Nanobody design against an IrrE N-terminal-like domain from Clostridium

The most distinctive residue of this site was a tyrosine on one of the target's strands, which met the nanobody's first two binding loops at once. Close by lay a greasy pocket, lined by a helix on one side and the target's final strand and its preceding loop on the other, and the nanobody's third loop reached into it. The target was an IrrE N-terminal-like domain-containing protein from Clostridium, and the stretch modelled may be only one domain of it. Every structure and every effect described here was computed from models of the interface; none was measured at the bench.

Target sequence: MNIKQEKRARNWAYEKLIGIVELINAYKKGVQDKHELADYLGVTEVFLEEAISYYHSKYGVNYRIDNYVVYFDPLAILEIF
Starting nanobody: QVQLQESGGGLVQPGGSLRLSCAASGSISSKYIFGWYRQTPGNQRELVATINSGGNTLYADSLKGRFTISRENAENTVYLQMNSLKPEDTAIYYCKYTDSKSALGRPHYWGQGTQVTVSS

Backbone model:
Amino acid sequence: MNIKQEKRARNWAYEKLIGIVELINAYKKGVQDKHELADYLGVTEVFLEEAISYYHSKYGVNYRIDNYVVYFDPLAILEIF
Amino acid sequence: QVQLQESGGGLVQPGGSLRLSCAASGSISSKYIFGWYRQTPGNQRELVATINSGGNTLYADSLKGRFTISRENAENTVYLQMNSLKPEDTAIYYCKYTDSKSALGRPHYWGQGTQVTVSS
């Protein structure tokens, strides 16, 4: 498996296991810290950090969906209204 | 932890300009997001603009270049330059701060608000 194929598989895993909608759901549930967030998502904190870095490189600093803005640097959910 | 003090609001005629300031104090992180929101009576607060610690900005679509968010790193101060003001810009303007200390940007810190009134 070459480096491009391995990277695509890893990137797919980030999106499969840590969806942007699930980050919004965690925010709505009042998740408080990084350990709790990783636990909510069923992943390690290291994997979570890698996924956020992946999303940052894919979408840039922020991503708009519905009435939310998801920032990837730092990770934050902001409501547009 | 973090305290926010807004200033610069007031009464201005249509077409005029105002510059709002938000001075932040306390435990300011190296990774943060400041925002300006506004609220009219009977409505929810709406996003006006944000800026993160890297200088990346985001603006509400409806403002179309009339407002500019900026920051002064040395003093933890964020500004909102508001030009070509219209009566519909009349609102209480709030500064907001969040950072990476908690997951997903919680808690949110808000200033007390500053009134902007655009009227002849």

Residues are numbered sequentially along each chain. The tyrosine was the target's Y71. In the starting design the binder's I33 (CDR1) packed on it, T50 (CDR2) hydrogen-bonded to it, and N52 (CDR2) packed beside it while bonding to the backbone of the target's D73. At one edge, the binder's K31 formed a salt bridge with D73. At another, its L58 lay on R64 and V69, near a salt bridge between its D61 and the target's R64. In CDR3, the binder's L104 filled the pocket made by the target's A26, Y27, L37, L75 and I77, with A103 and G105 on either side holding the loop to the target through backbone hydrogen bonds. This design was the first incumbent, and each variant was compared with the best design at that point.

S100->V in the binder: predicted to be a much poorer binder than the incumbent. S100 sits early in CDR3, where its small polar side chain rested on the target's P74. Valine kept that contact, but the neighboring G105 lost its backbone bond to L75, and H108 no longer packed on Y27. The likely reason is that a greasy side chain gave up serine's polar character without gaining useful packing. The incumbent stayed.

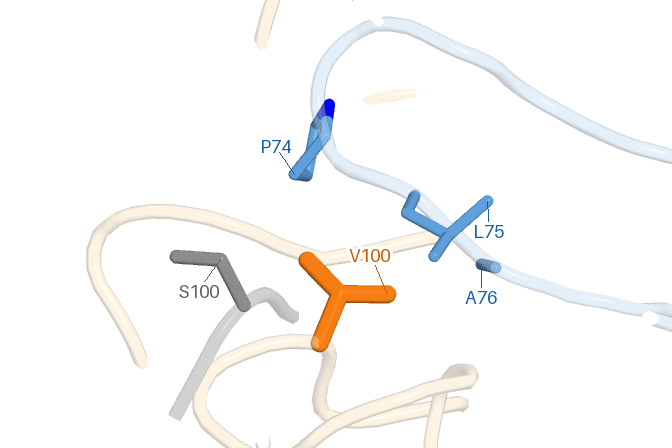
Close-up of S100->V, with the old side chain in gray, the new one in orange and the target's P74, L75 and A76 in blue. Only one of the repeated predictions is pictured each time, with dashes for its possible hydrogen bonds; the text follows the consensus of the predictions, so the two can differ.

Owing to I33->W, the complex was predicted to weaken greatly. I33, in CDR1, packed on the target's Y71 and P74. Tryptophan held both contacts and added L78, so the contacts alone do not explain the drop. The larger ring system may simply have fitted poorly where isoleucine had been compact. The mutation was dropped.

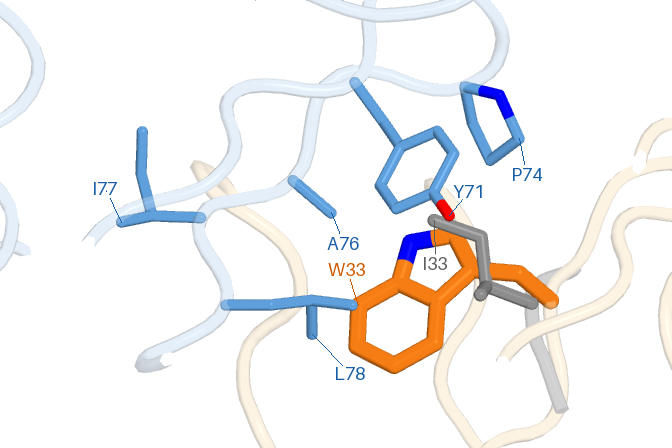
Close-up of I33->W with the target's Y71, P74, A76, I77 and L78.

A103->D was evaluated for its effect on binding to the target, and the predicted call was strongly unfavorable. A103 is near the tip of CDR3, where it shared a backbone bond with the target's Q32 and packed on D33 and L37. Aspartate lost the Q32 bond and the L37 contact, keeping only D33. That left two acidic side chains next to each other, and their like charges probably repelled. G105's bond to L75 and H108's packing on Y27 went as well. Alanine was retained.

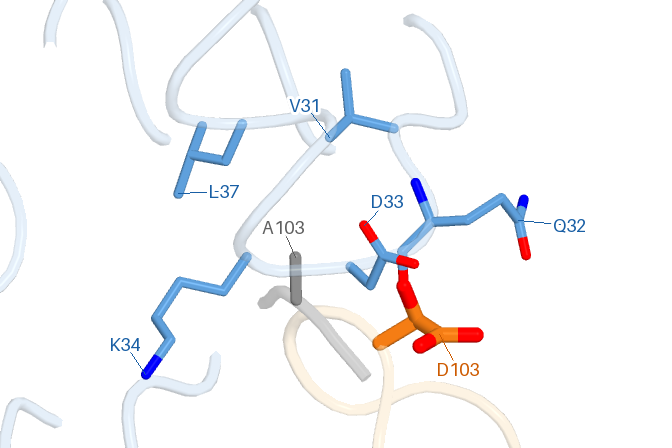
Close-up of A103->D with the target's V31, Q32, D33, K34 and L37.

Mutant L104->F; target binding was predicted to diminish. L104 was the CDR3 side chain in the greasy pocket. Phenylalanine stayed there, kept the backbone bond to I77, and also touched the target's L23 and V31. Elsewhere, the binder's Y37 lost its hydrogen bond to the backbone of E79, and H108 came away from Y27. More greasy contact did not mean a better prediction, perhaps because the ring was too bulky for a pocket that leucine already filled. The incumbent was unchanged.

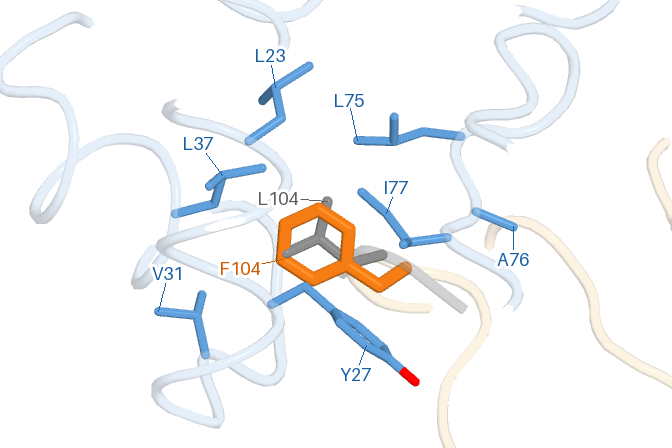
Close-up of L104->F with the target's L23, Y27, V31, L37, L75, A76 and I77.

A103->S in the binder: predicted to be a poorer binder than the incumbent, though the loss was smaller than with aspartate at the same position. Serine preserved the backbone bond to Q32 and the contact with D33, but lost the packing on L37, and G105 again lost its bond to L75. A polar hydroxyl was probably a weaker partner for the greasy L37 than alanine's methyl group. Alanine stayed.

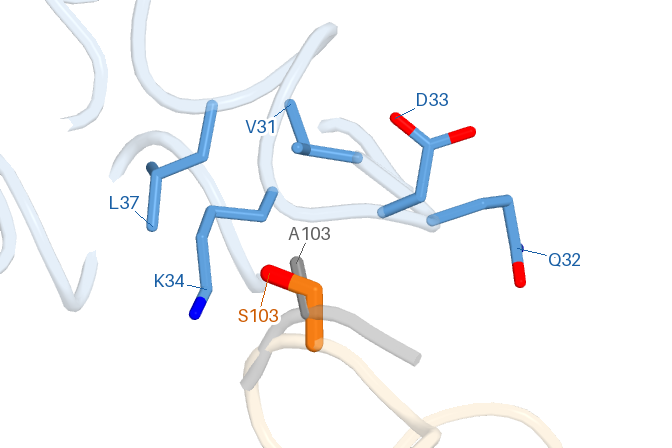
Close-up of A103->S with the target's V31, Q32, D33, K34 and L37.

Owing to G105->W, the complex was predicted to weaken greatly. G105 has no side chain, and it met the target through a backbone bond to L75. Tryptophan exchanged that bond for broad packing on Y27, V31, L37, L75 and I77, plus a side-chain hydrogen bond to the backbone of V31. The neighboring residues shifted: L104 took up a backbone bond with Q32 that A103 had held, and Y37 lost its bond to E79. A likely reading is that so large a side chain displaced a loop that had depended on glycine's small size. The mutation was not kept.

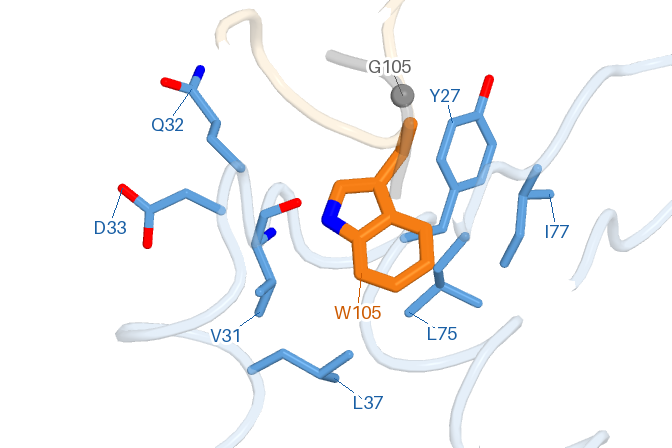
Close-up of G105->W with the target's Y27, V31, Q32, D33, L37, L75 and I77.

L58->F was evaluated for its effect on binding to the target, and the predicted call was favorable. L58, at the end of CDR2, packed on the target's R64 and V69. Phenylalanine kept both and reached I80. Nearby, the backbones of N56 and T57 gained hydrogen bonds to Y71 and N62, and T50 touched L78. There were costs: K31 and S100 lost their packing on P74, and Y37 its bond to E79. The flat, greasy ring probably suited this mixed surface, covering V69 and I80 while lying against the arginine. F58 was carried forward in a new incumbent.

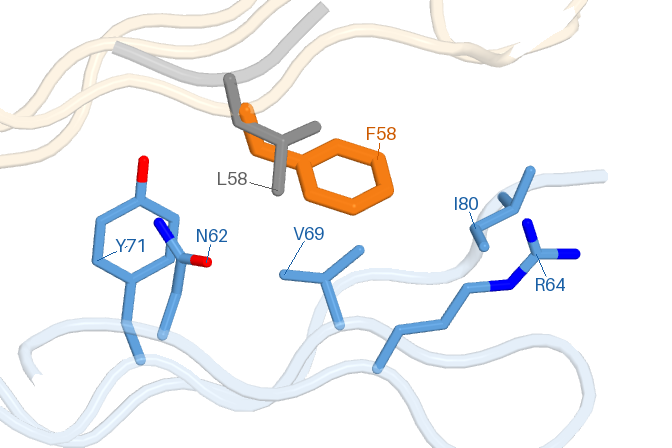
Close-up of L58->F with the target's N62, R64, V69, Y71 and I80.

Mutant L104->F, now tried alongside F58; target binding was again predicted to diminish. As before, phenylalanine kept leucine's pocket contacts and its backbone bond to I77, and added L23 and V31. S100 also regained its packing on P74. No listed contact was lost, so the contacts do not account for the result, though excess bulk in the pocket remains a plausible cause. Leucine stayed.

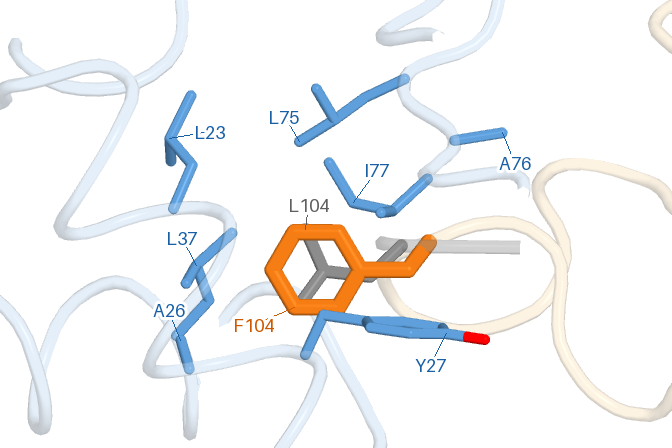
Close-up of L104->F beside F58, with the target's L23, A26, Y27, L37, L75, A76 and I77.

I33->Y in the binder: predicted to be a much poorer binder than the incumbent. Tyrosine held Y71 and P74, added A76, and made a side-chain hydrogen bond to the backbone of P74. In exchange, N52 lost its packing on Y71, and the backbone bonds from N56 to Y71 and from T57 to N62 disappeared. The bulkier, polar side chain probably disturbed the neighboring CDR2 loop, costing more than its own new bond returned. Isoleucine was kept.

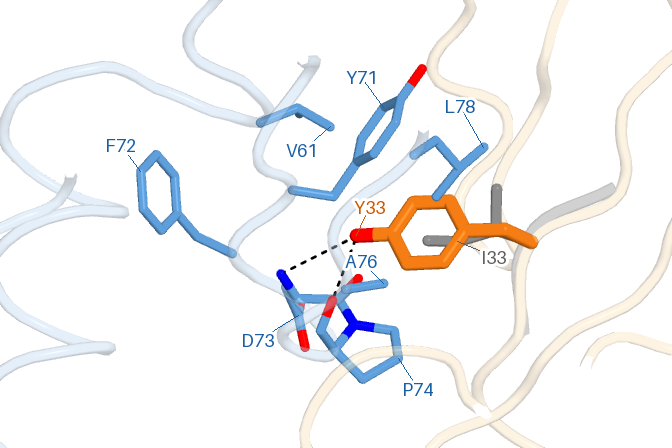
Close-up of I33->Y with the target's V61, Y71, F72, D73, P74, A76 and L78.

Owing to I33->L, the complex was predicted to weaken, though less than with either aromatic at this position. Leucine is the same size as isoleucine and just as greasy. It kept Y71 and P74, added L78, and came with new backbone bonds from L104 and G105 to L75. The contacts therefore do not explain the loss; the different branching of the side chain may matter. The incumbent stood.

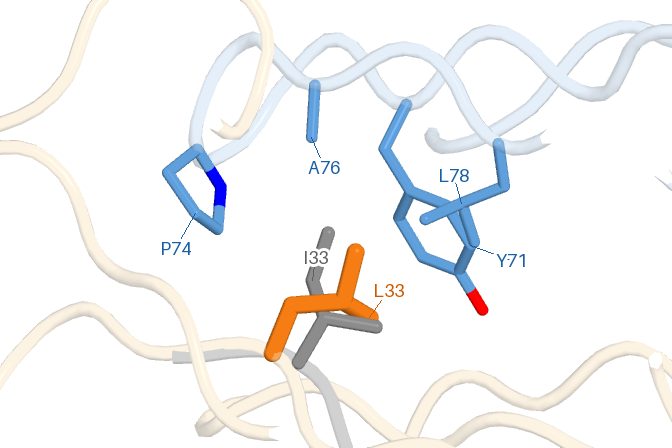
Close-up of I33->L with the target's Y71, P74, A76 and L78.

F58->Y was evaluated for its effect on binding to the target, and the predicted call was neutral. Tyrosine kept the aromatic ring and its packing on R64 and V69, but lost I80, while L104 gained a backbone bond with L75. The shared ring probably explains why the two came out so close, with the added hydroxyl bringing no clear benefit. Phenylalanine stayed in the incumbent.

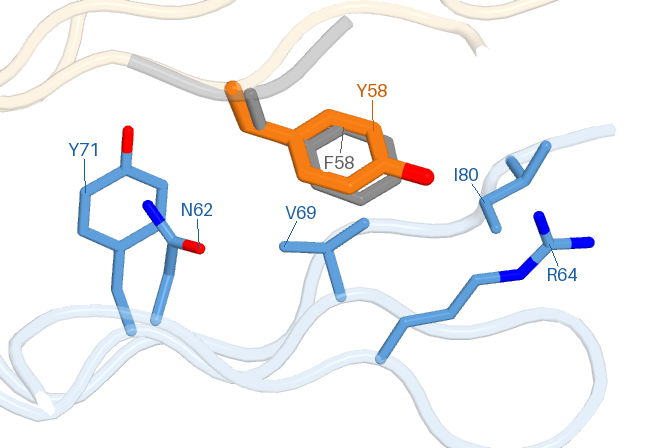
Close-up of F58->Y with the target's N62, R64, V69, Y71 and I80.

Mutant T50->S; target binding was predicted to be preserved. T50, at the start of CDR2, hydrogen-bonded to Y71 and packed on both Y71 and L78. Serine kept the hydroxyl and the bond to Y71, and its backbone added another, but it lost L78. Around it, L47 picked up L78, K31 regained P74, and N56 lost its backbone bond to Y71. Retaining the hydroxyl probably mattered more than losing one methyl group. With no predicted gain, threonine remained.

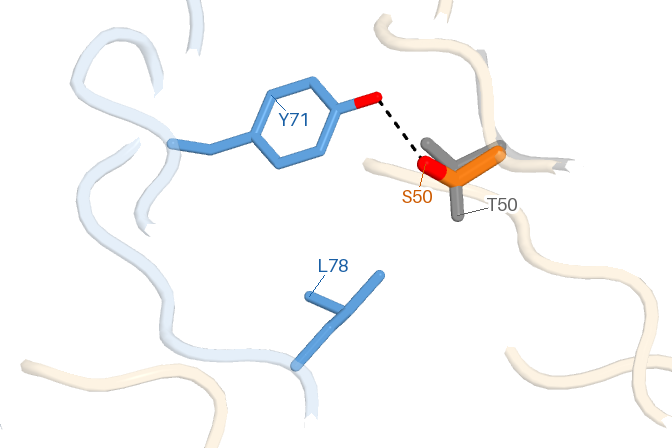
Close-up of T50->S with the target's Y71 and L78.

S100->L in the binder: predicted to be a much poorer binder than the incumbent. Serine had only grazed P74 at this stage, whereas leucine packed firmly on P74 and A76. The surroundings paid for it: K31 lost its salt bridge with D73, I33 moved off P74, and T50 no longer packed on Y71. As with valine here, a greasy side chain probably suited this spot less well than a small polar one. Serine was retained.

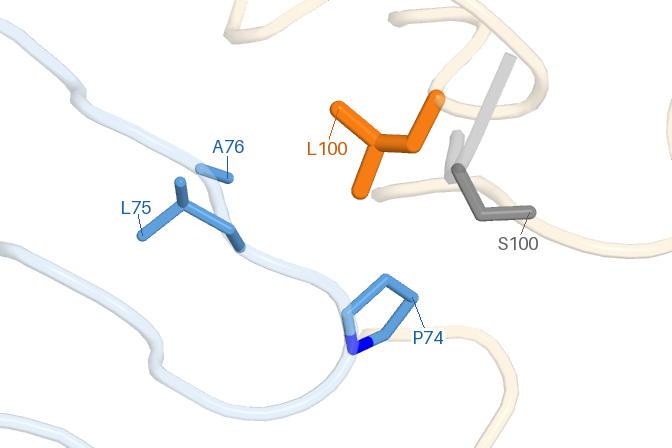
Close-up of S100->L with the target's P74, L75 and A76.

Owing to S102->L, the complex was predicted to weaken. S102 lies near the tip of CDR3 and made only slight contact with Q32 and L75. Leucine packed on Q32 and D33, and L104 gained a backbone bond with L75. The extra contact did not help, probably because a greasy side chain had been set against polar and acidic neighbors. The mutation was dropped.

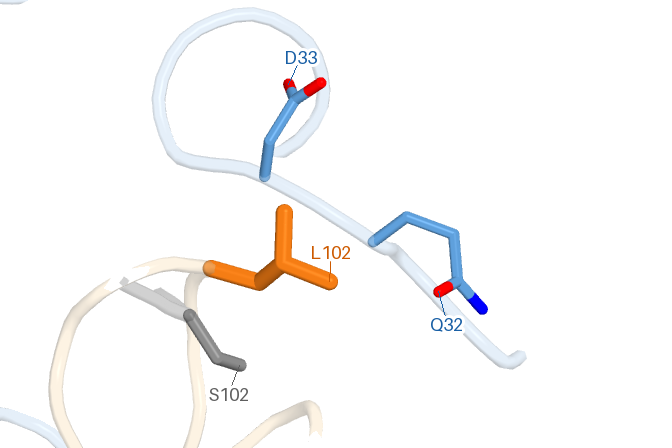
Close-up of S102->L with the target's Q32 and D33.

S102->R was evaluated for its effect on binding to the target, and the predicted call was favorable. Arginine packed on Q32, its side chain hydrogen-bonded to the backbone of Q32, and its own backbone paired with that of K34. S100 settled on P74 and bonded to the backbone of L75, and R106 bonded to the backbone of V31; T50 lost L78. A long, polar, positively charged side chain probably suited this polar stretch far better than leucine. R102 joined F58 in the new incumbent.

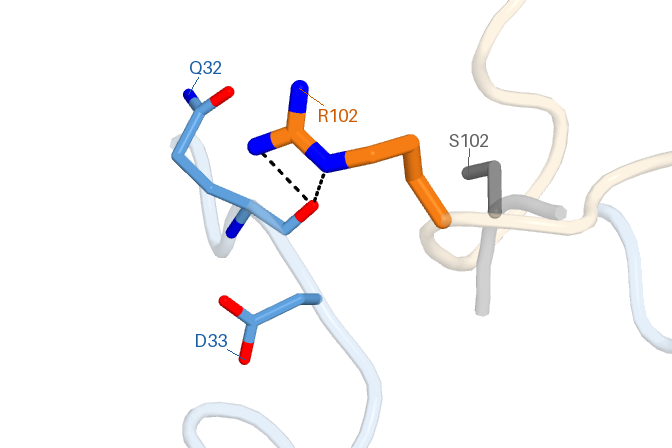
Close-up of S102->R with the target's Q32 and D33.

Mutant G105->F; target binding was predicted to diminish greatly. Glycine had only skimmed L75, A76 and I77, and phenylalanine packed on Y27 and I77. Yet R102 lost its bonds to both Q32 and K34, and S100 its bond to L75. As with tryptophan, a bulky ring probably pushed the loop out of place. Glycine stayed.

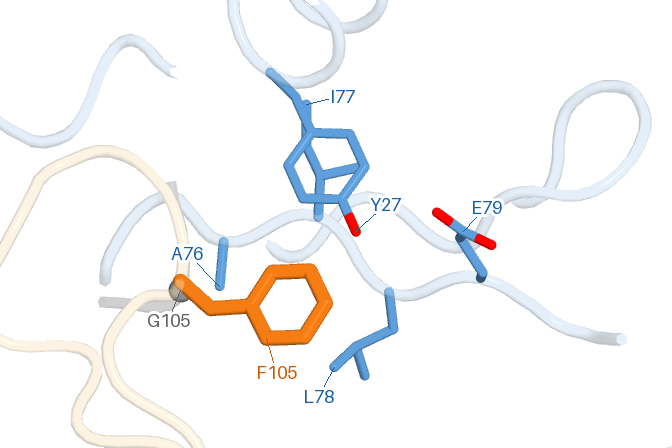
Close-up of G105->F with the target's Y27, A76, I77, L78 and E79.

L104->F in the binder, this time alongside F58 and R102: predicted to be a much poorer binder than the incumbent. The ring again added L23 and V31 to leucine's contacts, but R102 lost its bonds to Q32 and K34, and F58 lost I80. Excess bulk is still the likeliest cause, now with more favorable contacts nearby to disrupt. Leucine was kept.

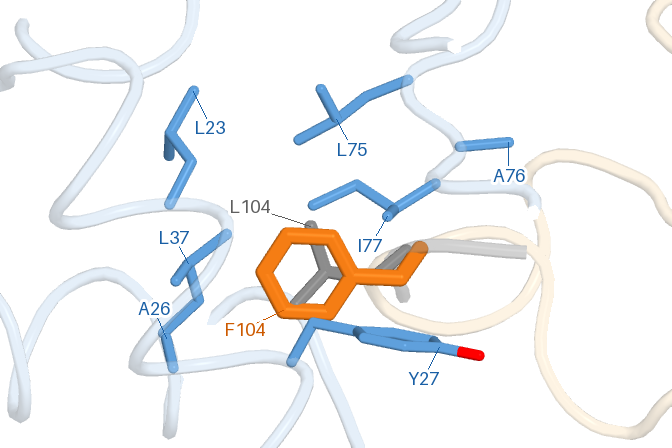
Close-up of L104->F beside F58 and R102, with the target's L23, A26, Y27, L37, L75, A76 and I77.

The overall best was therefore the design carrying L58->F and S102->R, predicted to bind far better than the starting nanobody, with a confidently modelled interface.

Final design: QVQLQESGGGLVQPGGSLRLSCAASGSISSKYIFGWYRQTPGNQRELVATINSGGNTFYADSLKGRFTISRENAENTVYLQMNSLKPEDTAIYYCKYTDSKRALGRPHYWGQGTQVTVSS

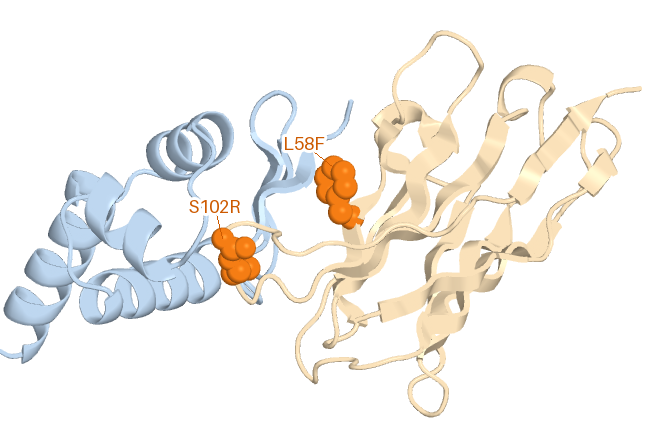
The whole final complex, with the target in pale blue, the binder in pale orange and the side chains that differ from the start as orange spheres.

What the predictions favored was a binder that filled the greasy pocket without overfilling it and met the polar rim with polar groups. At the pocket of A26, Y27, L37, L75 and I77, they favored leucine at position 104; phenylalanine fell short in every background tried. Beside it, position 105 called for glycine, since both large aromatics were heavily penalized, and position 103 for small, uncharged alanine, with an acid next to D33 the worse of the two replacements.

At the rim, position 102 favored arginine, which could bond to the backbone of Q32, over greasy leucine. Position 100 favored serine, which in the final model bonded to the backbone of L75; valine and leucine there were both predicted to be much worse. Around Y71, position 33 favored isoleucine over leucine, tyrosine and tryptophan, for reasons the contacts only partly show, while position 50 needed a small side chain with a hydroxyl, threonine or serine. Over R64 and V69, position 58 favored an aromatic ring, phenylalanine or tyrosine about equally. The salt bridges from K31 to D73 and from D61 to R64 were part of the final model, but neither residue was varied, so their worth remains untested.

The broader lesson is that added contact was a poor guide by itself. Several larger side chains touched more of the target and were still predicted to bind worse, often as bonds elsewhere in the interface were lost.